Nanobody design against a glutaredoxin

The target is glutaredoxin from Endozoicomonas montiporae.

Target sequence: MRITMVKKRMADGLHCKKCIDVQKRLEESGFVSRITHFADYVENDAGSEGALLADYYQVDKAPFFIVEEEGKEARIYTIYFKLVKDVLEKTAA

Starting nanobody, numbered sequentially like the target: QVQLVEYGGGSVQAGGYLRLSCVASGSISSFNRLGWYRQAPGKERELVASITDFGRTNYADSVKGRFTISRDNAKNTVYLQMNSLKPEDTAVYYCAAHRFHLGFTSYWGQGTQVTVSS

Here is the predicted structure of the unmutated complex.
């Protein structure tokens, strides 16, 4: 299982407030180690990894999570609690 | 490594049309997304059009209805048909190919100039 977290990086170089809050929740819950890859959606850079992933999966929100398992279609989560309930609590680390 | 080379750029009068080609040195069927970007002097690079490995297309609002992206996997080529060209479309156009499986990999072309005169 691969879990990618896409965070928006604002023009001032800082991550968006929601991205920071969700990152903190991941850290406090002990789930942050379940995230296998972090990608930045850089504001004003359509070639940034996060911007390309958002375009590919048709996501207009940040942060979001891409859950990939062999033999399954990718699952997209834009709501942290839903990721926890459907994926993180359901599967062992 | 895959190399991408853009062809078909040039100068054209407003209202005209051009077709850009992007030829890859290897198979394009393995890429999850192919795209065309453009960059005008003093501006940031912007997405113009993209096509996924399952055929879904996306376009910048400024080009919707005028530009069409397509792909020919047998020729390892991505196309951008540009119709009803405007001076605002003047830019260097870049082809890009992205693979997302087991990590993120991007390949970019060198770019081709498109100039639209009023």
């Amino acid at each position: 299982m691969r879990i990618t977290m896409v965070k928006k990086r604002m023009a001032d170089g800082l991550h968006c407030k929601k991205c920071i809050d969700v990152q903190k929740r991941l850290e406090e819950s002990g789930f942050v180690s379940r995230i296998t890859h972090f990608a930045d959606y850089v504001e004003n850079d359509a070639g940034s990894e996060g911007a390309l992933l958002a375009d590919y999966y048709q996501v207009d929100k940040a942060p979001f999570f891409i859950v990939e398992e062999e033999g399954k279609e990718a699952r997209i989560y834009t709501i942290y609690f839903k990721l926890v309930k459907d994926v993180l609590e359901k599967t062992a680390a | 490594q895959v190399q991408l080379v853009e062809y078909g750029g040039g100068s054209v009068q407003a209202g005209g049309y051009l077709r850009l080609s992007c030829v890859a040195s290897g198979s394009i069927s393995s890429f999850n997304r192919l795209g065309w970007y453009r960059q005008a002097p003093g501006k940031e690079r912007e997405l113009v059009a993209s096509i996924t490995d399952f055929g879904r297309t996306n376009y910048a609002d400024s080009v919707k209805g005028r530009f069409t992206i397509s792909r020919d996997n047998a020729k390892n080529t991505v196309y951008l048909q540009m119709n009803s060209l405007k001076p605002e479309d003047t830019a260097v156009y870049y082809c890009a190919a992205h693979r997302f499986h087991l990590g993120f990999t991007s390949y970019w072309g060198q770019g081709t100039q498109v100039t639209v005169s009023s």

All structures here are predicted, and every verdict on binding is computed from them rather than measured.

1. Problem: What does F100V+F104Q, in the binder's CDR3, do to the starting design? Solution: It is predicted to be deleterious, and the start remains the incumbent. F100 lies against target L52, L53 and Y56, and F104 against target E49 and L52, all helical residues. The mutant cannot be placed reliably, so its contacts are unknown. Removing both rings may leave too little hydrophobic surface.

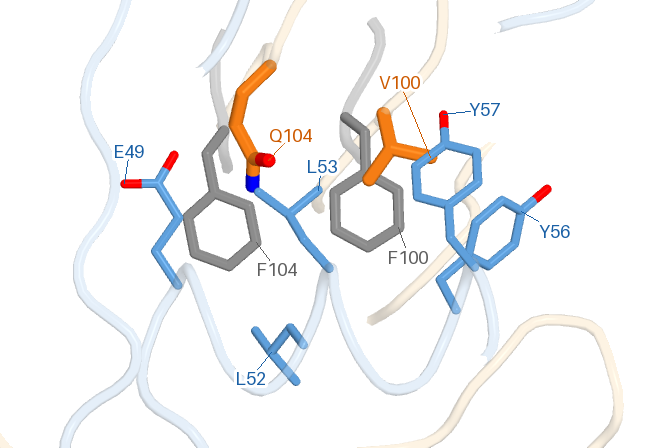
F100V+F104Q near target E49, L52, L53 and Y56, with old side chains gray, new ones orange and target residues blue. Here and below, any dashes link polar atoms that lie close in one sampled model; the text goes by what most predictions agree on, which may be fewer bonds.

2. Problem: How does L102H+G103W, also in CDR3, fare? Solution: The predicted effect is neutral, and neither substitution is kept. Both positions originally just brush target R2, on a strand. H102 adds a backbone hydrogen bond to it, while W103 makes little contact despite its bulk.

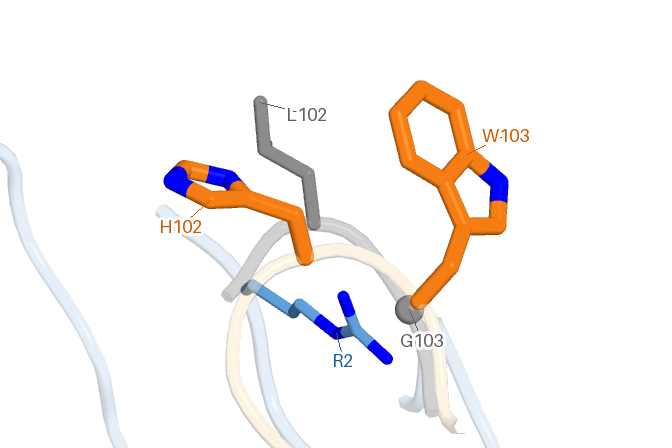
L102H+G103W beside target R2.

3. Problem: What follows from N58L+L102I, in CDR2 and CDR3? Solution: Predicted affinity rises, making this the incumbent. Binder position 58 gives up a hydrogen bond to target D55 and only grazes target A46. I102 packs against target R2 and forms a backbone hydrogen bond with target E68. Binder N32 and R33 gain hydrogen bonds to target Y56 and L52 respectively, although binder Y37 and F104 lose some packing. The binder appears to settle differently, and neither substitution can be credited alone.

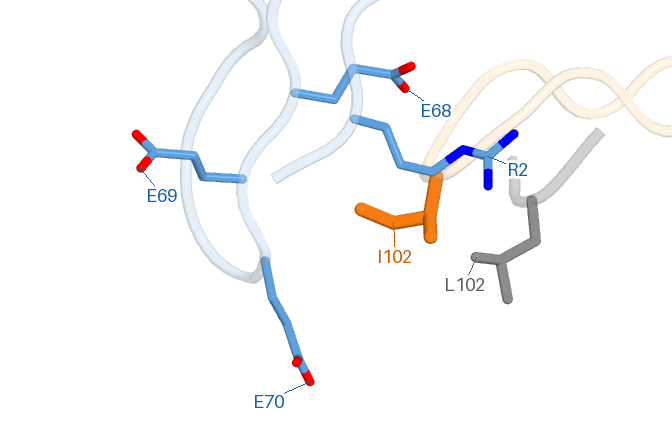
L102I with target R2, E68, E69 and E70.

4. Problem: How does F54V+F104Y compare with the new incumbent? Solution: It underperforms in silico and is dropped. In CDR2, F54 rests on target Y56, whereas valine finds no lasting contact. Y104 keeps target E49 but loses target L53. The shorter side chain, the added hydroxyl or both may spoil the nonpolar packing.

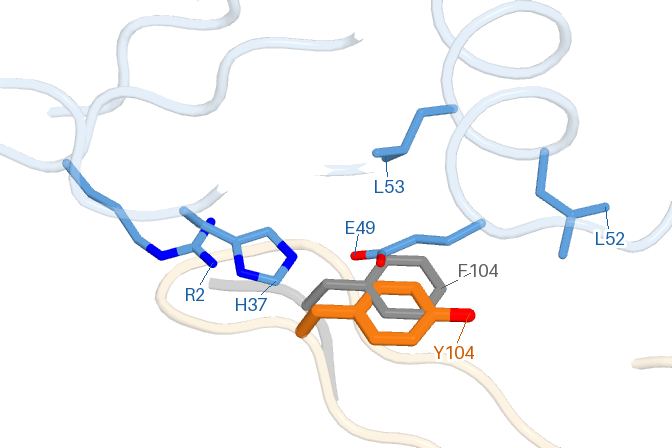
F104Y with target E49, L52 and L53.

5. Problem: What happens with T52W+F54V, both in CDR2? Solution: The mutant scores far below the incumbent. Both original residues pack against target Y56, and the mutant has no dependable binding geometry. Tryptophan may be too large for the space threonine fills, though the loss of F54 could contribute.

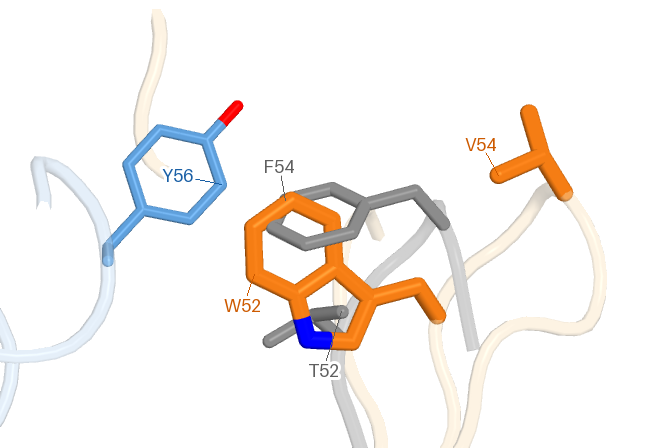
T52W+F54V around target Y56.

6. Problem: What is the effect of N32F+F104N, in CDR1 and CDR3? Solution: Predicted affinity falls. F32 packs against target L53 and Y56 but cannot make the asparagine's hydrogen bond to Y56. N104 leaves target E49 and L53 to hydrogen-bond with target H37, and binder F100 loses target Y56. The new contacts apparently do not repay the old.

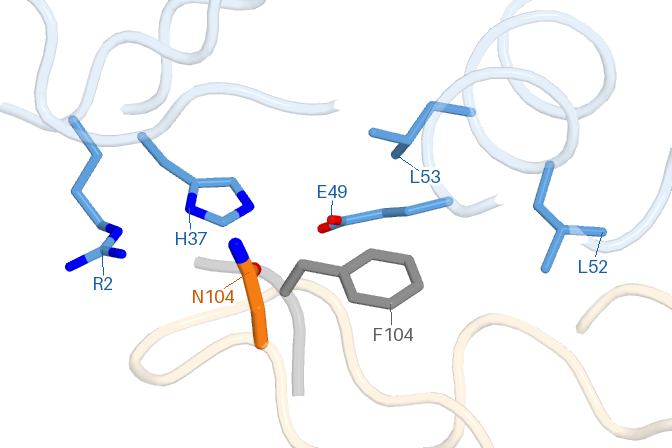
F104N with target H37, E49 and L53.

7. Problem: Where does F54G+I102L leave the design? Solution: It scores level with the incumbent and is not adopted. G54 loses the packing on target Y56. L102 retains the backbone hydrogen bond to target E68 and packs there instead of on R2. Binder R56 and F104 gain packing on target D55 and L52 respectively. Either the F54 ring is dispensable or these gains offset its loss.

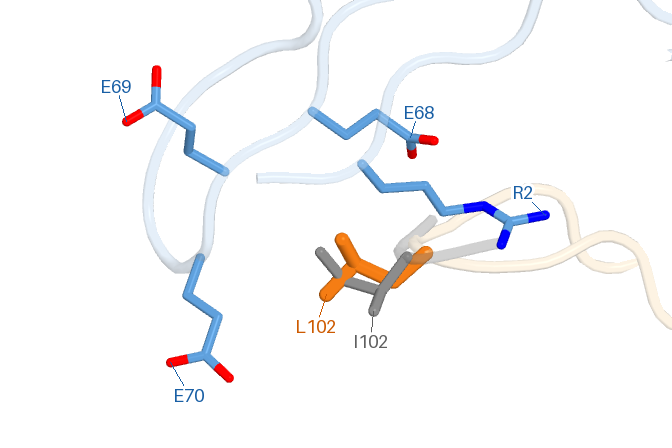
I102L with target R2 and E68.

8. Problem: How does L58Q+G103T, in CDR2 and CDR3, perform? Solution: The predicted effect is strongly negative. Binder L58 only skims target A46, and G103 skims target R2 and E68. The mutant yields no trustworthy placement, and such light contacts do not explain so large a loss.

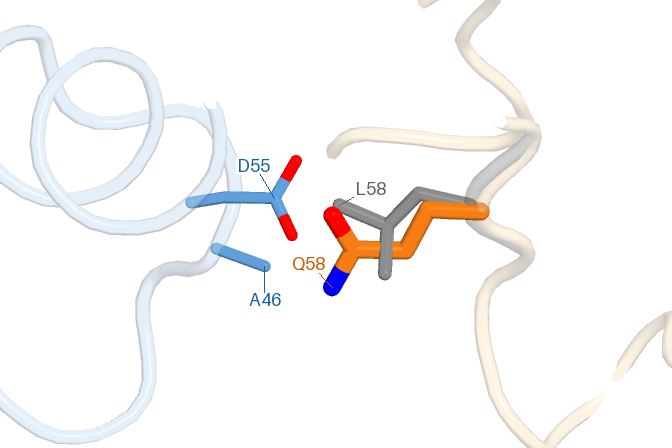
L58Q, laid onto the earlier design's pose, near target A46 and D55.

9. Problem: What comes of N32S+R56H, in CDR1 and CDR2? Solution: The pair is predicted to be deleterious. S32 still touches target Y56 but loses the hydrogen bond. Binder R56 forms a salt bridge with target D55, hydrogen-bonds to the backbone of target D55 and Y56, and packs against target Q58. H56 offers only hydrogen bonding to D55, plausibly because histidine is shorter and mostly uncharged.

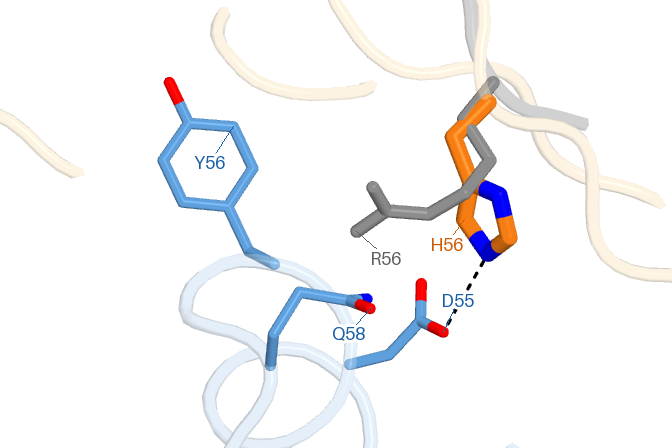
R56H with target D55, Y56 and Q58.

10. Problem: What does R33Y+G103I, in CDR1 and CDR3, change? Solution: It is predicted to be neutral, so the incumbent stays. R33 contacts target L52 and forms a salt bridge with target D55. Tyrosine instead packs across target L52, D55 and Y56, hydrogen-bonding to D55 and the Y56 backbone. I103 hardly meets the target, and binder F104 loses target L53. Position 33 seems not to require a charge.

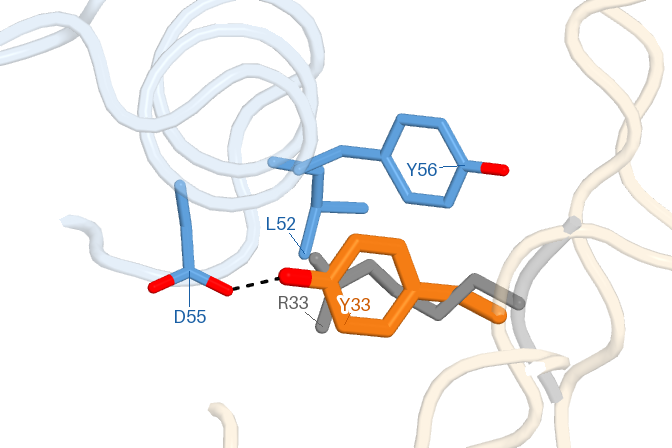
R33Y with target L52, D55 and Y56.

11. Problem: How does N32V+H98I, in CDR1 and CDR3, rank? Solution: It scores below the incumbent. V32 packs against target Y56 without a hydrogen bond, and I98 scarcely reaches target L52, on which histidine rested. Framework residue Y37 also loses target G47. Extra hydrophobicity seems of little use when the side chains fit less well.

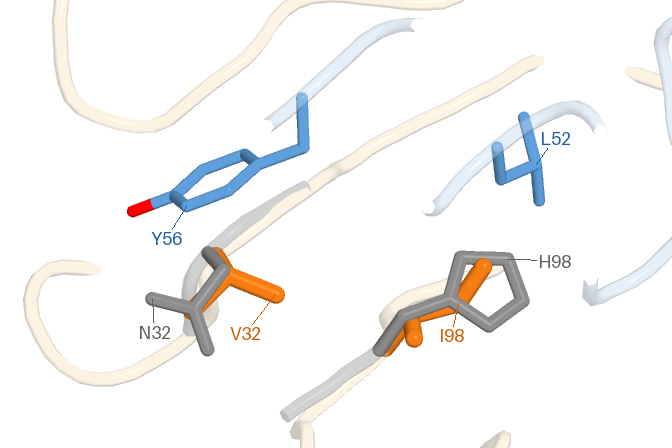
N32V+H98I with target L52 and Y56.

12. Problem: What results from F100S+F104A in CDR3? Solution: The predicted effect is negative. The phenylalanines cover target E49, L53 and Y56 between them. S100 merely brushes target L53 and E68, and A104 target H37 and E49. These small side chains probably leave the helix's nonpolar surface uncovered.

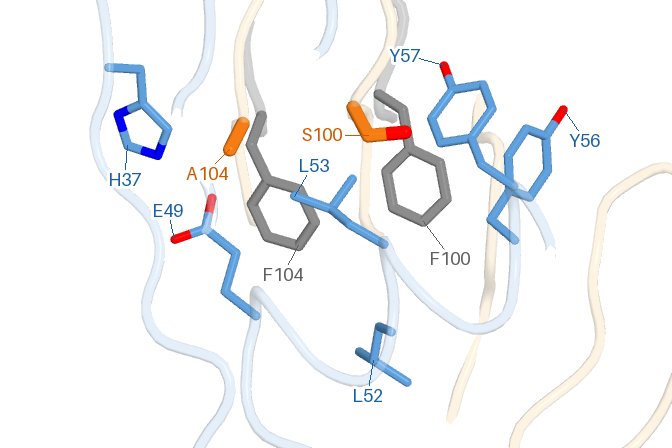
F100S+F104A with target E49, L53 and Y56.

13. Problem: What about R33I+I102L, in CDR1 and CDR3? Solution: This mutant outperforms the incumbent in silico and replaces it. I33 forgoes the salt bridge to target D55 and the hydrogen bond to the target L52 backbone, packing against target L52 and Y56, which suit a nonpolar side chain. L102 keeps its backbone hydrogen bond to target E68 and moves from R2 onto E68 and E70. I102L also appeared in neutral mutant 7, which hints at a role for I33 without isolating it.

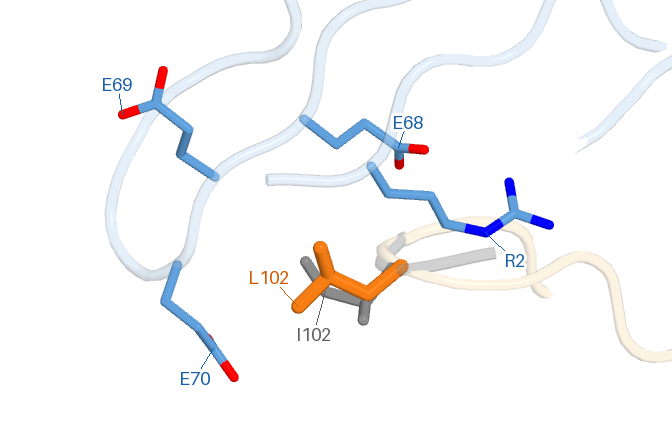
I102L with target R2, E68 and E70.

14. Problem: How does the design respond to R56T+L58I in CDR2? Solution: Predicted affinity falls sharply. T56 loses the arginine's salt bridge and hydrogen bonds and only grazes target Q58, while I58 packs against target D55. Framework L47 loses target A46 and G47, and binder L102 loses its hydrogen bond to target E68. Despite added packing by binder Y37 and F104, the disturbance seems to span the interface.

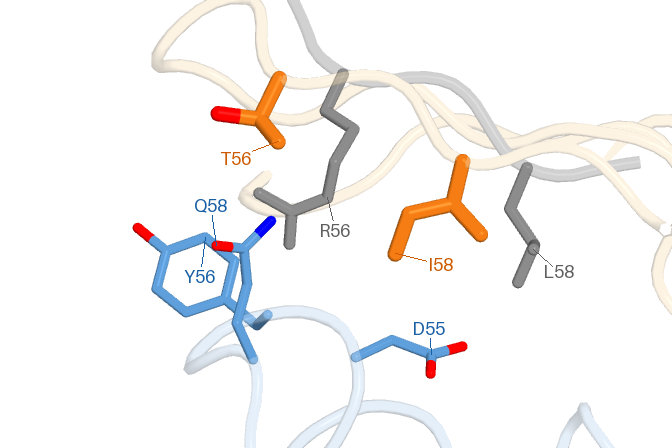
R56T+L58I with target D55, Y56 and Q58.

15. Problem: What does R56Q+H101R, in CDR2 and CDR3, bring? Solution: It underperforms in silico. Binder Q56 hydrogen-bonds to target D55 and Q58 but cannot form a salt bridge. R101 bonds to the backbone of target E69 and K72, a loop that histidine hardly touched. Binder F100 and F104 gain target L52, while L102 loses target E70. The missing charge at binder position 56 is a plausible cause.

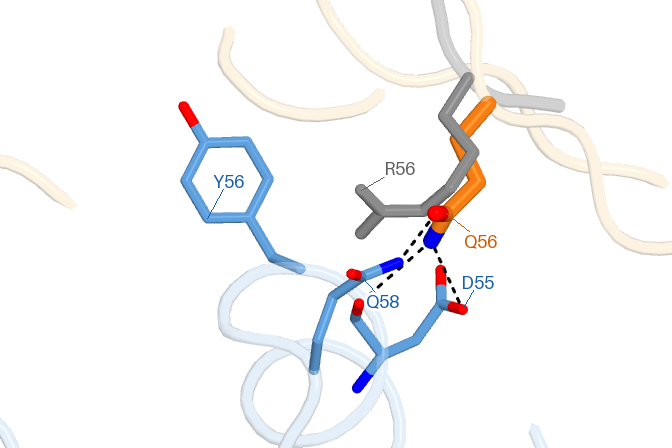
R56Q with target D55, Y56 and Q58.

16. Problem: What is the outcome of I33V+T52V, in CDR1 and CDR2? Solution: Predicted affinity is about unchanged, and the mutant is set aside. V33 only brushes target L52 and Y56, and binder L102 loses packing on target E68 and E70. V52 packs against target Y56 as threonine did, suggesting that size matters more here than the hydroxyl.

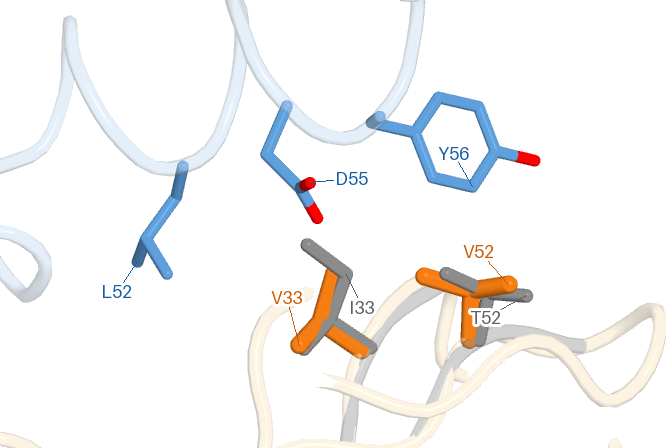
I33V+T52V with target L52 and Y56.

17. Problem: How does F100V+H101F in CDR3 turn out? Solution: It is predicted to be beneficial and becomes the incumbent. V100 loses target Y57 but retains L53 and Y56. F101 turns histidine's glancing contacts into packing against target E68 and A74, and binder F104 regains target L52. F100V was also in mutant 1, so valine seems workable in this setting, with F104 intact and F101 adding nonpolar contact.

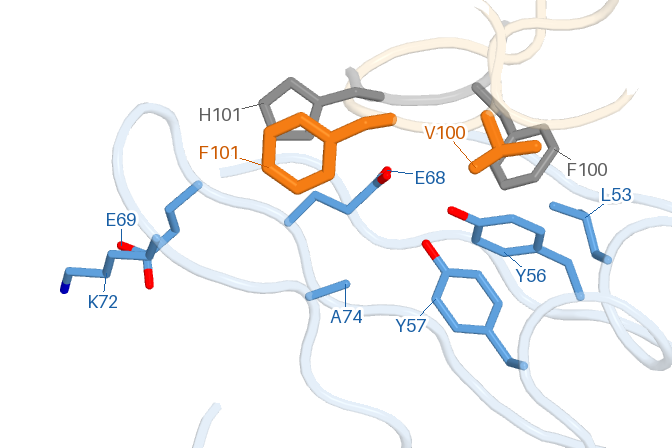
F100V+H101F with target L53, Y56, Y57, E68 and A74.

18. Problem: What does L58E+F104Y, in CDR2 and CDR3, do? Solution: The mutant scores far below the incumbent. Where leucine made only light contact, binder E58 presses a negative charge against target D55, which should repel it. Y104 holds target E49 and L53 but loses L52. A hydrogen bond gained from binder R56 to the target D55 backbone apparently cannot compensate.

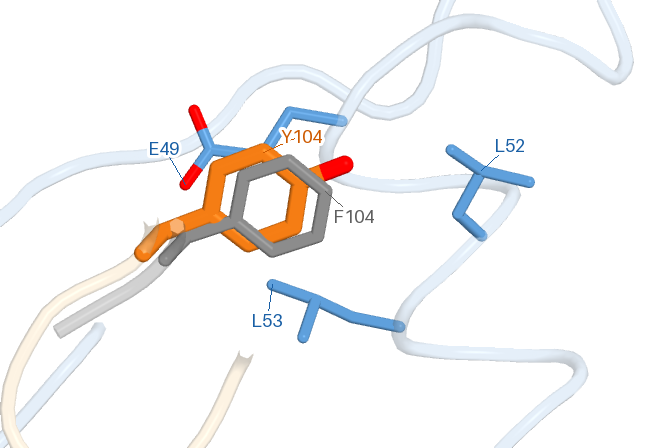
F104Y with target E49, L52 and L53.

19. Problem: What follows from V100A+L102I in CDR3? Solution: It is predicted to be strongly deleterious. A100 loses target Y56 and scarcely reaches L53. I102 keeps the backbone hydrogen bond to target E68 but trades packing on E68, E69 and E70 for R2. Earlier incumbents tolerated I102, so alanine's small size is the likelier cause, though it is not tested alone.

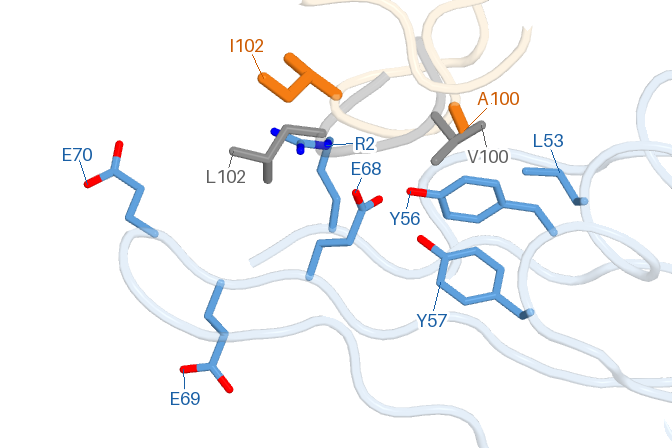
V100A+L102I with target R2, L53, Y56, E68, E69 and E70.

The best design overall is mutant 17, which carries R33I+N58L+F100V+H101F, with position 102 back at leucine. It scores far above the start, and its interface is predicted with confidence.

Final sequence: QVQLVEYGGGSVQAGGYLRLSCVASGSISSFNILGWYRQAPGKERELVASITDFGRTLYADSVKGRFTISRDNAKNTVYLQMNSLKPEDTAVYYCAAHRVFLGFTSYWGQGTQVTVSS

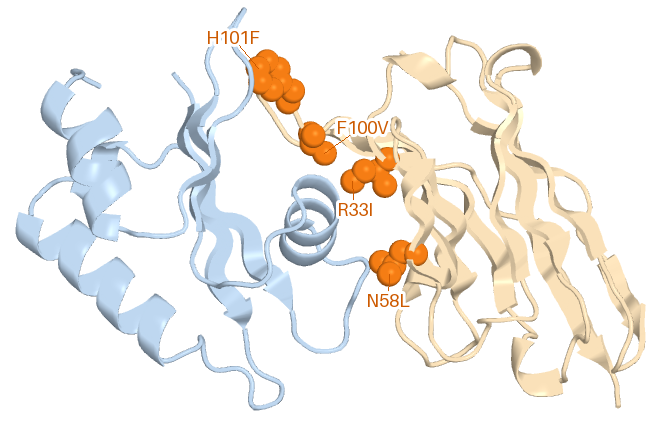
The final complex, with the target pale blue, the binder pale orange and side chains that differ from the start as orange spheres.

The predictions favor a binder that covers the helical patch of target L52, L53 and Y56. Nonpolar I33, V100 and F104 do this, supported by H98, while binder N32 and D53 hydrogen-bond to target Y56, and T52 and F54 pack against it. Target D55 is best met by arginine at binder position 56, with leucine at 58. Further along, F101 and L102 cover target E68 and the adjoining loop, and framework Y37 and L47 rest on the loop at target A46 and G47.

The predictions disfavor very small side chains at binder position 100, a bulky one at 52 and an acid near target D55. Every mutant that replaces binder N32, R56, L58 or F104 also scores lower. Since substitutions always come in pairs, these preferences remain inferences, firmest where different pairs agree.